The target is an HTH arsR-type domain-containing protein from Micrococcales, possibly one domain of it: MLREAFESTRDLFVAFGDRHRQDIVLVLADGADLTVREVAERIGLSRPATSHHLRILREAGLLGERREGRRTYYHPTFGAAFDLLTGLLRAVEETQGRPE

The starting binder is a nanobody (VHH), numbered sequentially along its chain: EVQLLESGGGLVQAGDSLRLSCAASGRTSSILVMGWFRQAPGKEREFVAAIGWISGSAYYADSVKGRFTISRDNAKNTVYLQMNSLKPEDTAIYYCAAAPGFGLRRIRDPDFYDYWGQGTQVTVSS

Backbone model:
Amino acid sequence: MLREAFESTRDLFVAFGDRHRQDIVLVLADGADLTVREVAERIGLSRPATSHHLRILREAGLLGERREGRRTYYHPTFGAAFDLLTGLLRAVEETQGRPE
Amino acid sequence: EVQLLESGGGLVQAGDSLRLSCAASGRTSSILVMGWFRQAPGKEREFVAAIGWISGSAYYADSVKGRFTISRDNAKNTVYLQMNSLKPEDTAIYYCAAAPGFGLRRIRDPDFYDYWGQGTQVTVSS
Repeated sequence: MLREAFESTRDLFVAFGDRHRQDIVLVLADGADLTVREVAERIGLSRPATSHHLRILREAGLLGERREGRRTYYHPTFGAAFDLLTGLLRAVEETQGRPE
Repeated sequence: EVQLLESGGGLVQAGDSLRLSCAASGRTSSILVMGWFRQAPGKEREFVAAIGWISGSAYYADSVKGRFTISRDNAKNTVYLQMNSLKPEDTAIYYCAAAPGFGLRRIRDPDFYDYWGQGTQVTVSS
């Protein structure tokens, strides 16, 4: 159903709807596993603001994390975003039909 | 409609491995996610793992992370659950499920899935 598809994608759109979070995803997409400090330095934000953004991205399924000692490293994950967007597009097609 | 058929269950000892299979047939092009759920006697059906049908991305319950691996064979329309380091607590009927939608949290909810197999018993003795 379209309502369910919108509900399922809400966190994804909230996560992508912020310029800082887009920049974070772009920085990480180069394949570098980065800490909060390294991300903060590259995007020009404080560590607390950066941590907040990273949490939102992780909860939306756009980042993975791994711990190494006391440090947490982040890397992008795009599979969930792909699955969510595919589900939304199919729901739109089924509900609205496609003009030809 | 989609038909799902599980196989590979059995009786094993704690610490053993077992591989479950779920073959999908029928209108499988409508599927966006396949998952595994389990139900122990007297308990609710609980999420084990899911795989994005197109992306191949895997999702796991915390209780099985690092021990179970979900995978897909594209040519056979089949999903596998490799279960390593089995514990008596893993004893349950395991069900394969499929849905035509996707939601990161919704894939963990049995009510999200439209199609279900009949289940296969896994018993882990200590």

The site is mostly helical, taking in target residues between Met1 and Asp11, Glu59 to Gly61, and a stretch from Gly79 to Arg90. Initially, the binder's CDR1 lies against target Thr86 and Arg90, CDR2 against Gly79, Ala80, Phe82 and Asp83, and CDR3 against Asp11, Asp83 and Leu84. All structures and binding effects here are model predictions, so experiments might show something different.

Each variant carries substitutions in the binder and is compared with the template, the best design so far.

Estimate whether Ser57Ala improves, impairs, or maintains binding.

Prediction: Likely maintains. In CDR2, Ser57 rests against target Gly79. The alanine variant cannot be placed confidently, but the tie suggests that the serine hydroxyl adds little. The starting design remains the template.

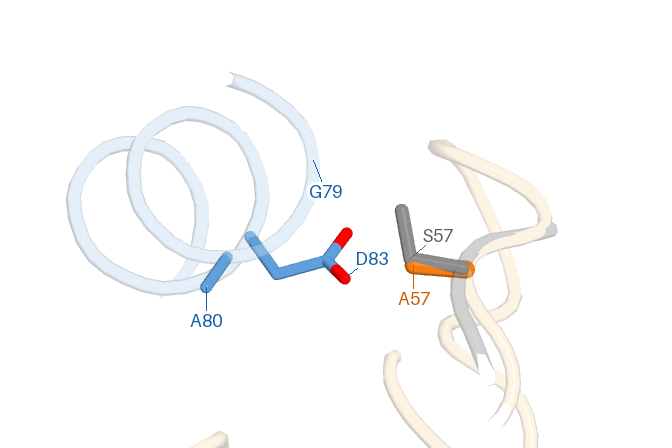
Ser57Ala near target Gly79, Ala80 and Asp83, with the old side chain gray, the new one orange and target residues blue. The close-ups each come from a single predicted structure, whose polar contacts are dashed; some don't hold up in repeat predictions, and the text doesn't count them.

Is Ser57Tyr/Phe102Met a neutral change as far as binding goes?

Prediction: No, it's detrimental. Ser57 touches target Gly79, while Phe102 in CDR3 packs against target Asp83 and Leu84. The variant has no reliable pose. Tyrosine may crowd its spot, or flexible methionine may replace a flat ring poorly; the pair cannot tell us which.

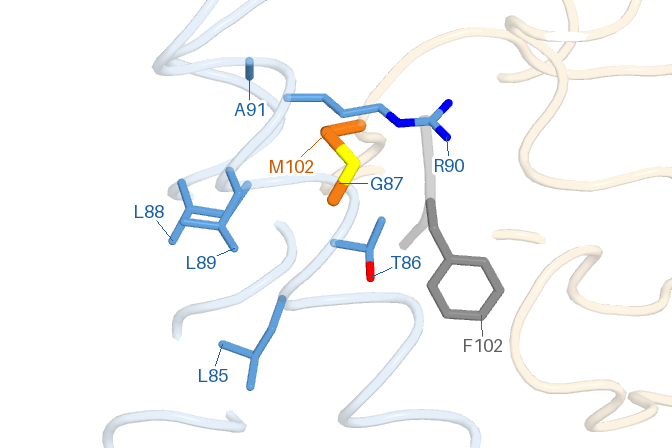
Phe102Met, with the variant laid onto the template's pose, shown with target residues Leu85 to Ala91.

What is the expected affinity change for the Ser55Thr/Arg106His variant?

Prediction: A decrease. Ser55 in CDR2 hydrogen-bonds to target Asp83, and Arg106 in CDR3 only grazes target Glu4 and Ser8. The new contacts are uncertain. Threonine's extra methyl could disturb the hydrogen bond, while histidine gives up most of the positive charge near a glutamate. Either could be responsible.

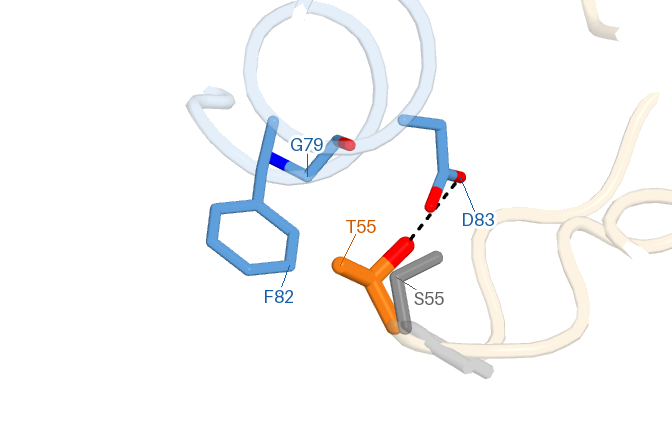
Ser55Thr beside target Gly79, Phe82 and Asp83.

Is Ile54Gln/Gly103Asn bad news for binding?

Prediction: No, it's good news. In CDR2, Ile54 packs against target Phe82; glutamine keeps that contact, reaches Thr86 and hydrogen-bonds through its backbone to Asp83. In CDR3, Gly103 hardly meets target Ser8 and Leu84, whereas asparagine packs against Ser8 and hydrogen-bonds to it. The binder's Ser55 also gains a backbone hydrogen bond to target Asp83, and its Phe102 reaches target Ala80.

Amide side chains plausibly suit these partly polar surroundings, though neither substitution can be credited alone. Both enter the template.

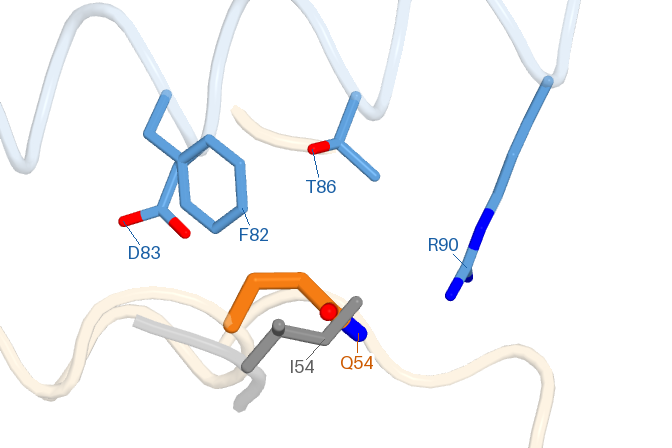
Ile54Gln among target Phe82, Asp83, Thr86 and Arg90.

Would Arg105Asp hurt how this binder sticks to the target?

Prediction: Yes, it should hurt. Arg105 in CDR3 forms a salt bridge with target Asp11. No dependable pose emerges for the variant, but a short, negative aspartate could not make that bridge and would probably repel Asp11.

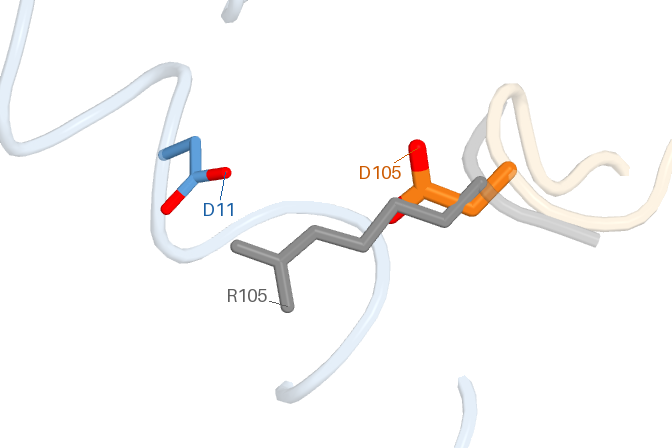
Arg105Asp opposite target Asp11.

Give a verdict on Leu32Arg: tighter, looser, or the same binding?

Prediction: Looser. Leu32 in CDR1 packs against target Arg90. Where the new arginine would sit is unclear, but it likely trades a nonpolar contact for two positive charges close together.

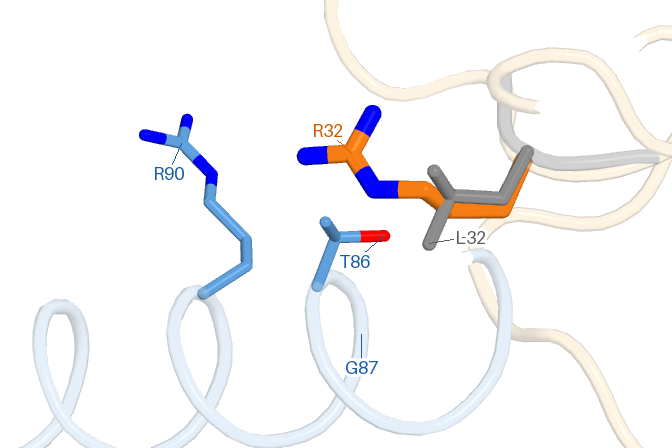
Leu32Arg near target Thr86, Gly87 and Arg90.

Estimate whether Gly101Leu improves, impairs, or maintains binding.

Prediction: Likely improves. Gly101 in CDR3 has no lasting contact with the target. Leucine packs against target Met1, Glu4, Ala5 and Gly87, and the binder's neighboring Pro100 now meets Met1 too. The nonpolar side chain appears to fill vacant space between the target's N-terminal segment and the helix carrying Gly87. Leu101 joins the template.

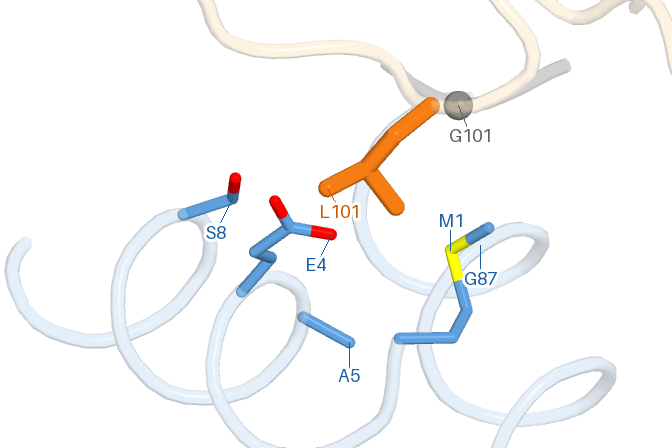
Gly101Leu among target Met1, Glu4, Ala5, Ser8 and Gly87.

Is Tyr59Ile/Leu101Tyr neutral for binding?

Prediction: No, it's strongly detrimental. Tyr59 in CDR2 only brushes target Ala80 in this template, while Leu101 nestles among target Met1, Glu4, Ala5 and Gly87. The variant's position is unresolved. Tyrosine may be too large for the space leucine fills, but losing the ring at 59 could matter as well.

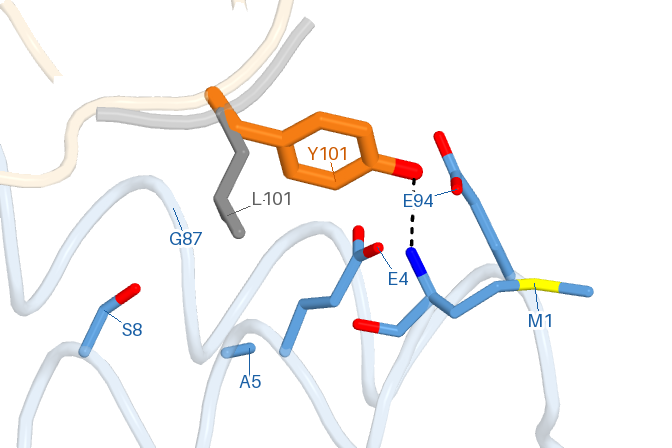
Leu101Tyr with target Met1, Glu4, Ala5, Ser8, Gly87 and Glu94.

What affinity change is expected for Tyr59Gly?

Prediction: A large decrease. The variant cannot be placed reliably, and Tyr59's slight contact with target Ala80 does not explain so great a loss. In the starting design it packed against Ala80 and hydrogen-bonded to target Asp83. Its ring may help support the binder's loops, which would also fit the preceding result.

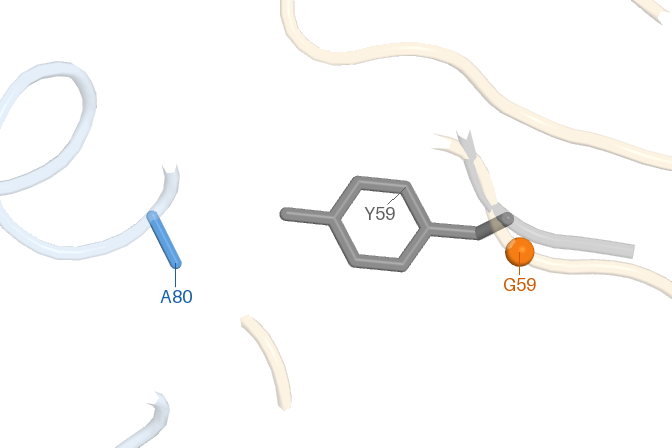
Tyr59Gly beside target Ala80.

May I ask whether Ser57Pro is bad news for binding?

Prediction: Yes, very bad news. Ser57 now just skims target Gly79 and Ala80, and the proline's contacts are uncertain. Since alanine was tolerated earlier, the missing hydroxyl is an unlikely cause. Proline restricts the backbone and removes its amide hydrogen, which may distort CDR2.

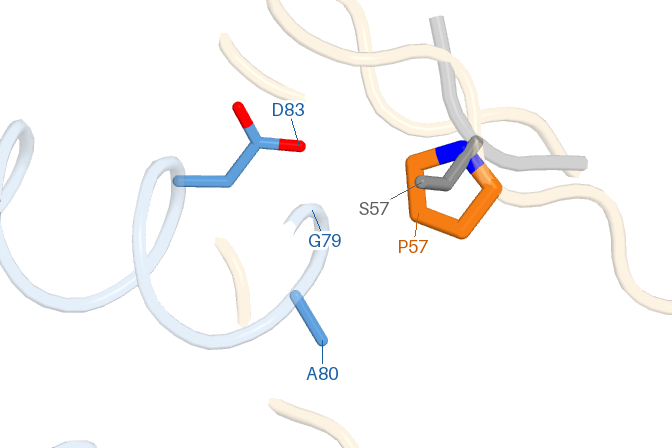
Ser57Pro near target Gly79, Ala80 and Asp83.

Would Arg105Phe weaken the binder's hold on the target?

Prediction: Yes, severely. No trustworthy pose is found, and an uncharged ring cannot reproduce Arg105's salt bridge to target Asp11. With aspartate also unfavorable, the position seems to need positive charge, beyond merely avoiding a negative one.

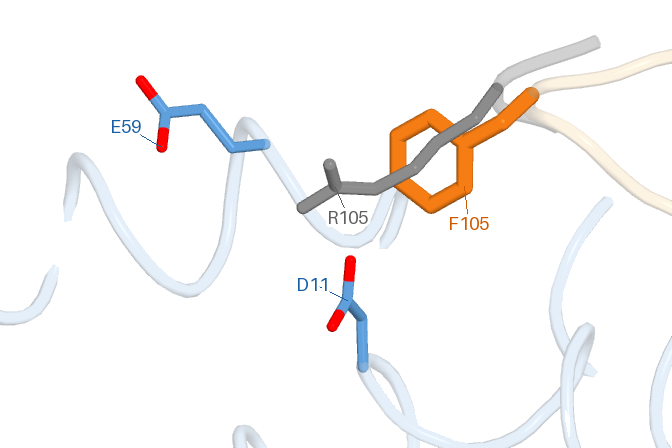
Arg105Phe with target Asp11 and Glu59.

Give a verdict on Gly52Arg: tighter, looser, or unchanged?

Prediction: Much looser. Gly52 in CDR2 makes only glancing contact with target Asp83. Arginine might seem a natural partner for that acid, but the variant settles into no convincing pose. There may simply be no room for a long side chain here.

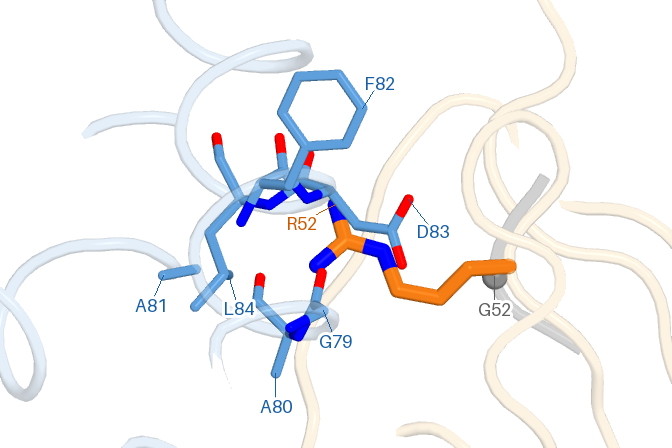
Gly52Arg, with the variant laid onto the template's pose, shown with target residues Gly79 to Leu84.

Estimate whether Leu104Asp improves, impairs, or maintains binding.

Prediction: Likely impairs, and greatly. Leu104 in CDR3 lightly touches target Glu59, Ala60, Gly61, Ala80 and Leu84. Although the variant's contacts are unknown, aspartate would presumably bring a negative charge into a mostly nonpolar patch bordered by a glutamate.

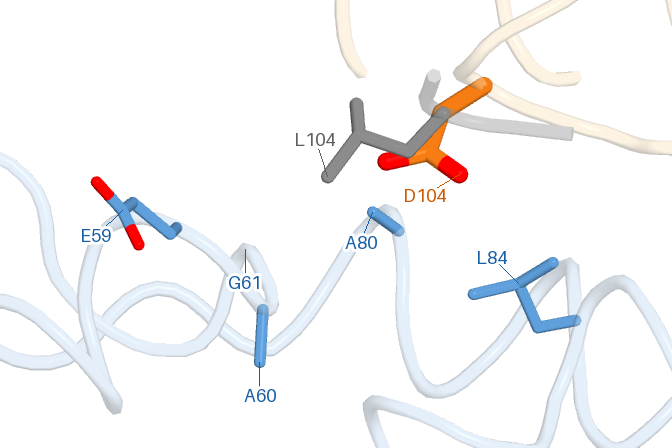
Leu104Asp among target Glu59, Ala60, Gly61, Ala80 and Leu84.

Is Trp53Ser/Pro100Thr a neutral change for binding?

Prediction: No, it's detrimental. At position 53 in CDR2, tryptophan and serine both have only marginal contact with target Asp83. In CDR3, Pro100 packs against target Met1, whereas threonine finds no steady partner. That lost contact may contribute, as may looser loops without the proline and tryptophan rings; the effects are not separated.

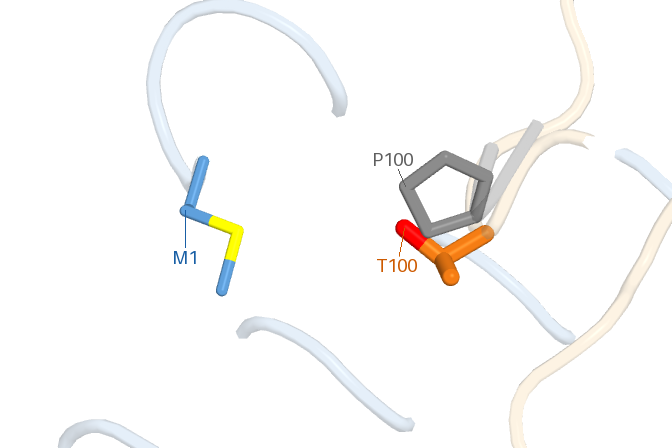
Pro100Thr beside target Met1.

What is the expected affinity change for Ser55Leu/Phe102Trp?

Prediction: A large decrease. Ser55 packs against target Gly79 and hydrogen-bonds to its backbone, and also bonds to target Asp83 through both side chain and backbone. Phe102 packs against target Ala80, Asp83 and Leu84, with a backbone hydrogen bond to Ser8.

The variant's arrangement is uncertain. Leucine has no hydroxyl, and both replacements add bulk where the fit looks close. Every variant altering either position has lost ground, though always with a second substitution present.

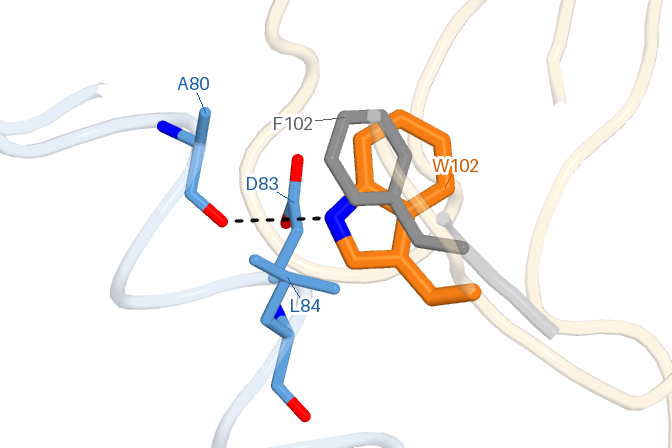
Phe102Trp against target Ala80, Asp83 and Leu84.

Does Leu32Trp spell bad news for binding?

Prediction: No, it's good news. Leu32 packs against target Thr86 and Arg90 in this template. Tryptophan keeps both, adds Gly87, and hydrogen-bonds to Thr86 and the backbone of target Asp83. Its broad ring and indole NH seem to offer packing and polar contact together.

Elsewhere, the binder's Ser55 reaches target Phe82 and its Pro100 gains a backbone hydrogen bond to target Arg90. The binder's Ser29 loses its backbone bond to Arg90, and its Gln54 no longer packs against Thr86. Trp32 is carried into the template.

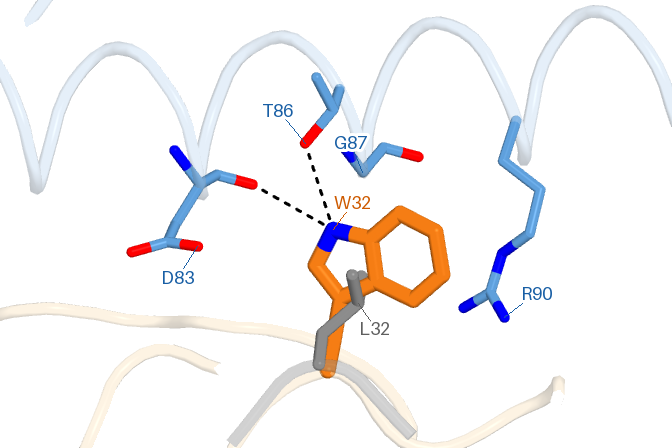
Leu32Trp alongside target Asp83, Thr86, Gly87 and Arg90.

Would Trp32Tyr hurt how the binder sticks?

Prediction: Yes, substantially. Tyrosine still packs against target Thr86, Gly87 and Arg90, but lacks tryptophan's hydrogen bonds to Thr86 and the Asp83 backbone. The binder's Ser30 also loses its backbone bond to Arg90. An aromatic ring alone seems insufficient; the indole's shape and the placement of its NH probably matter.

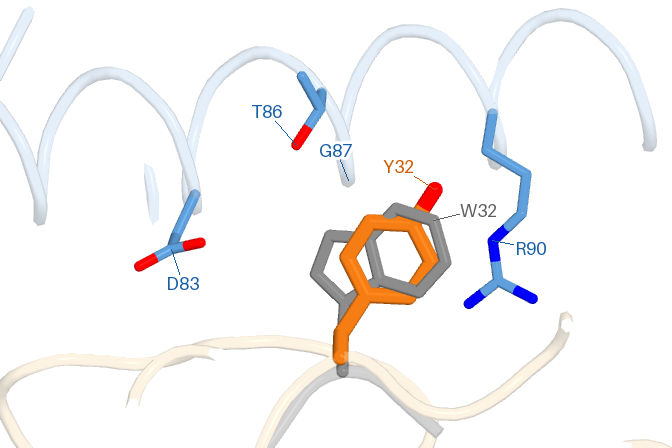
Trp32Tyr alongside target Asp83, Thr86, Gly87 and Arg90.

The best design carries Leu32Trp/Ile54Gln/Gly101Leu/Gly103Asn. It is predicted to bind far better than the starting nanobody, with moderate confidence in the modelled interface. Its sequence is: EVQLLESGGGLVQAGDSLRLSCAASGRTSSIWVMGWFRQAPGKEREFVAAIGWQSGSAYYADSVKGRFTISRDNAKNTVYLQMNSLKPEDTAIYYCAAAPLFNLRRIRDPDFYDYWGQGTQVTVSS

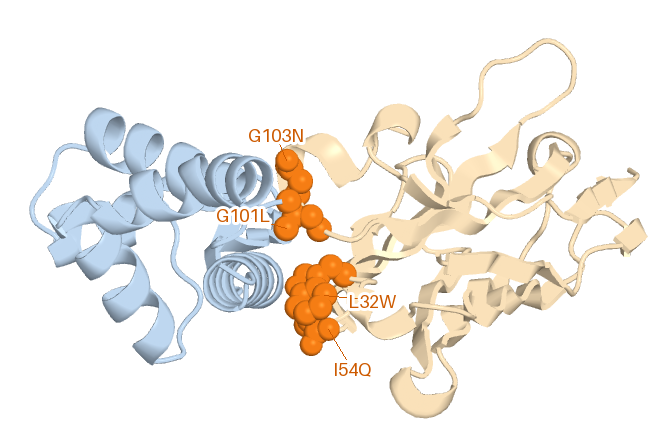
The whole final complex, with the target pale blue, the binder pale orange and side chains that differ from the start as orange spheres.

For this target, the predictions favor a binder that combines packing and hydrogen bonds along the Gly79 to Arg90 stretch while also reaching the N-terminal segment. Three binder positions have the clearest support: tryptophan at 32, lying across target Thr86, Gly87 and Arg90; a medium nonpolar side chain, leucine, at 101, against target Met1, Glu4, Ala5 and Gly87; and positively charged arginine at 105, paired with target Asp11.

Evidence from paired substitutions is less direct. It favors the binder's Gln54 against target Phe82, small polar Ser55 at target Gly79 and Asp83, rigid Pro100 by target Met1, aromatic Phe102 over target Ala80, Asp83 and Leu84, and Asn103 against target Ser8, although the final model retains only packing there.

The predictions argue against arginine or tyrosine at binder position 32, arginine at 52, proline at 57, removing the ring at 59, and negative charge at 104 or 105. Light contact does not make a residue free to change: the binder's Gly52, Ser57, Tyr59 and Leu104 hardly touch the target, yet a single substitution at each brings a large predicted loss.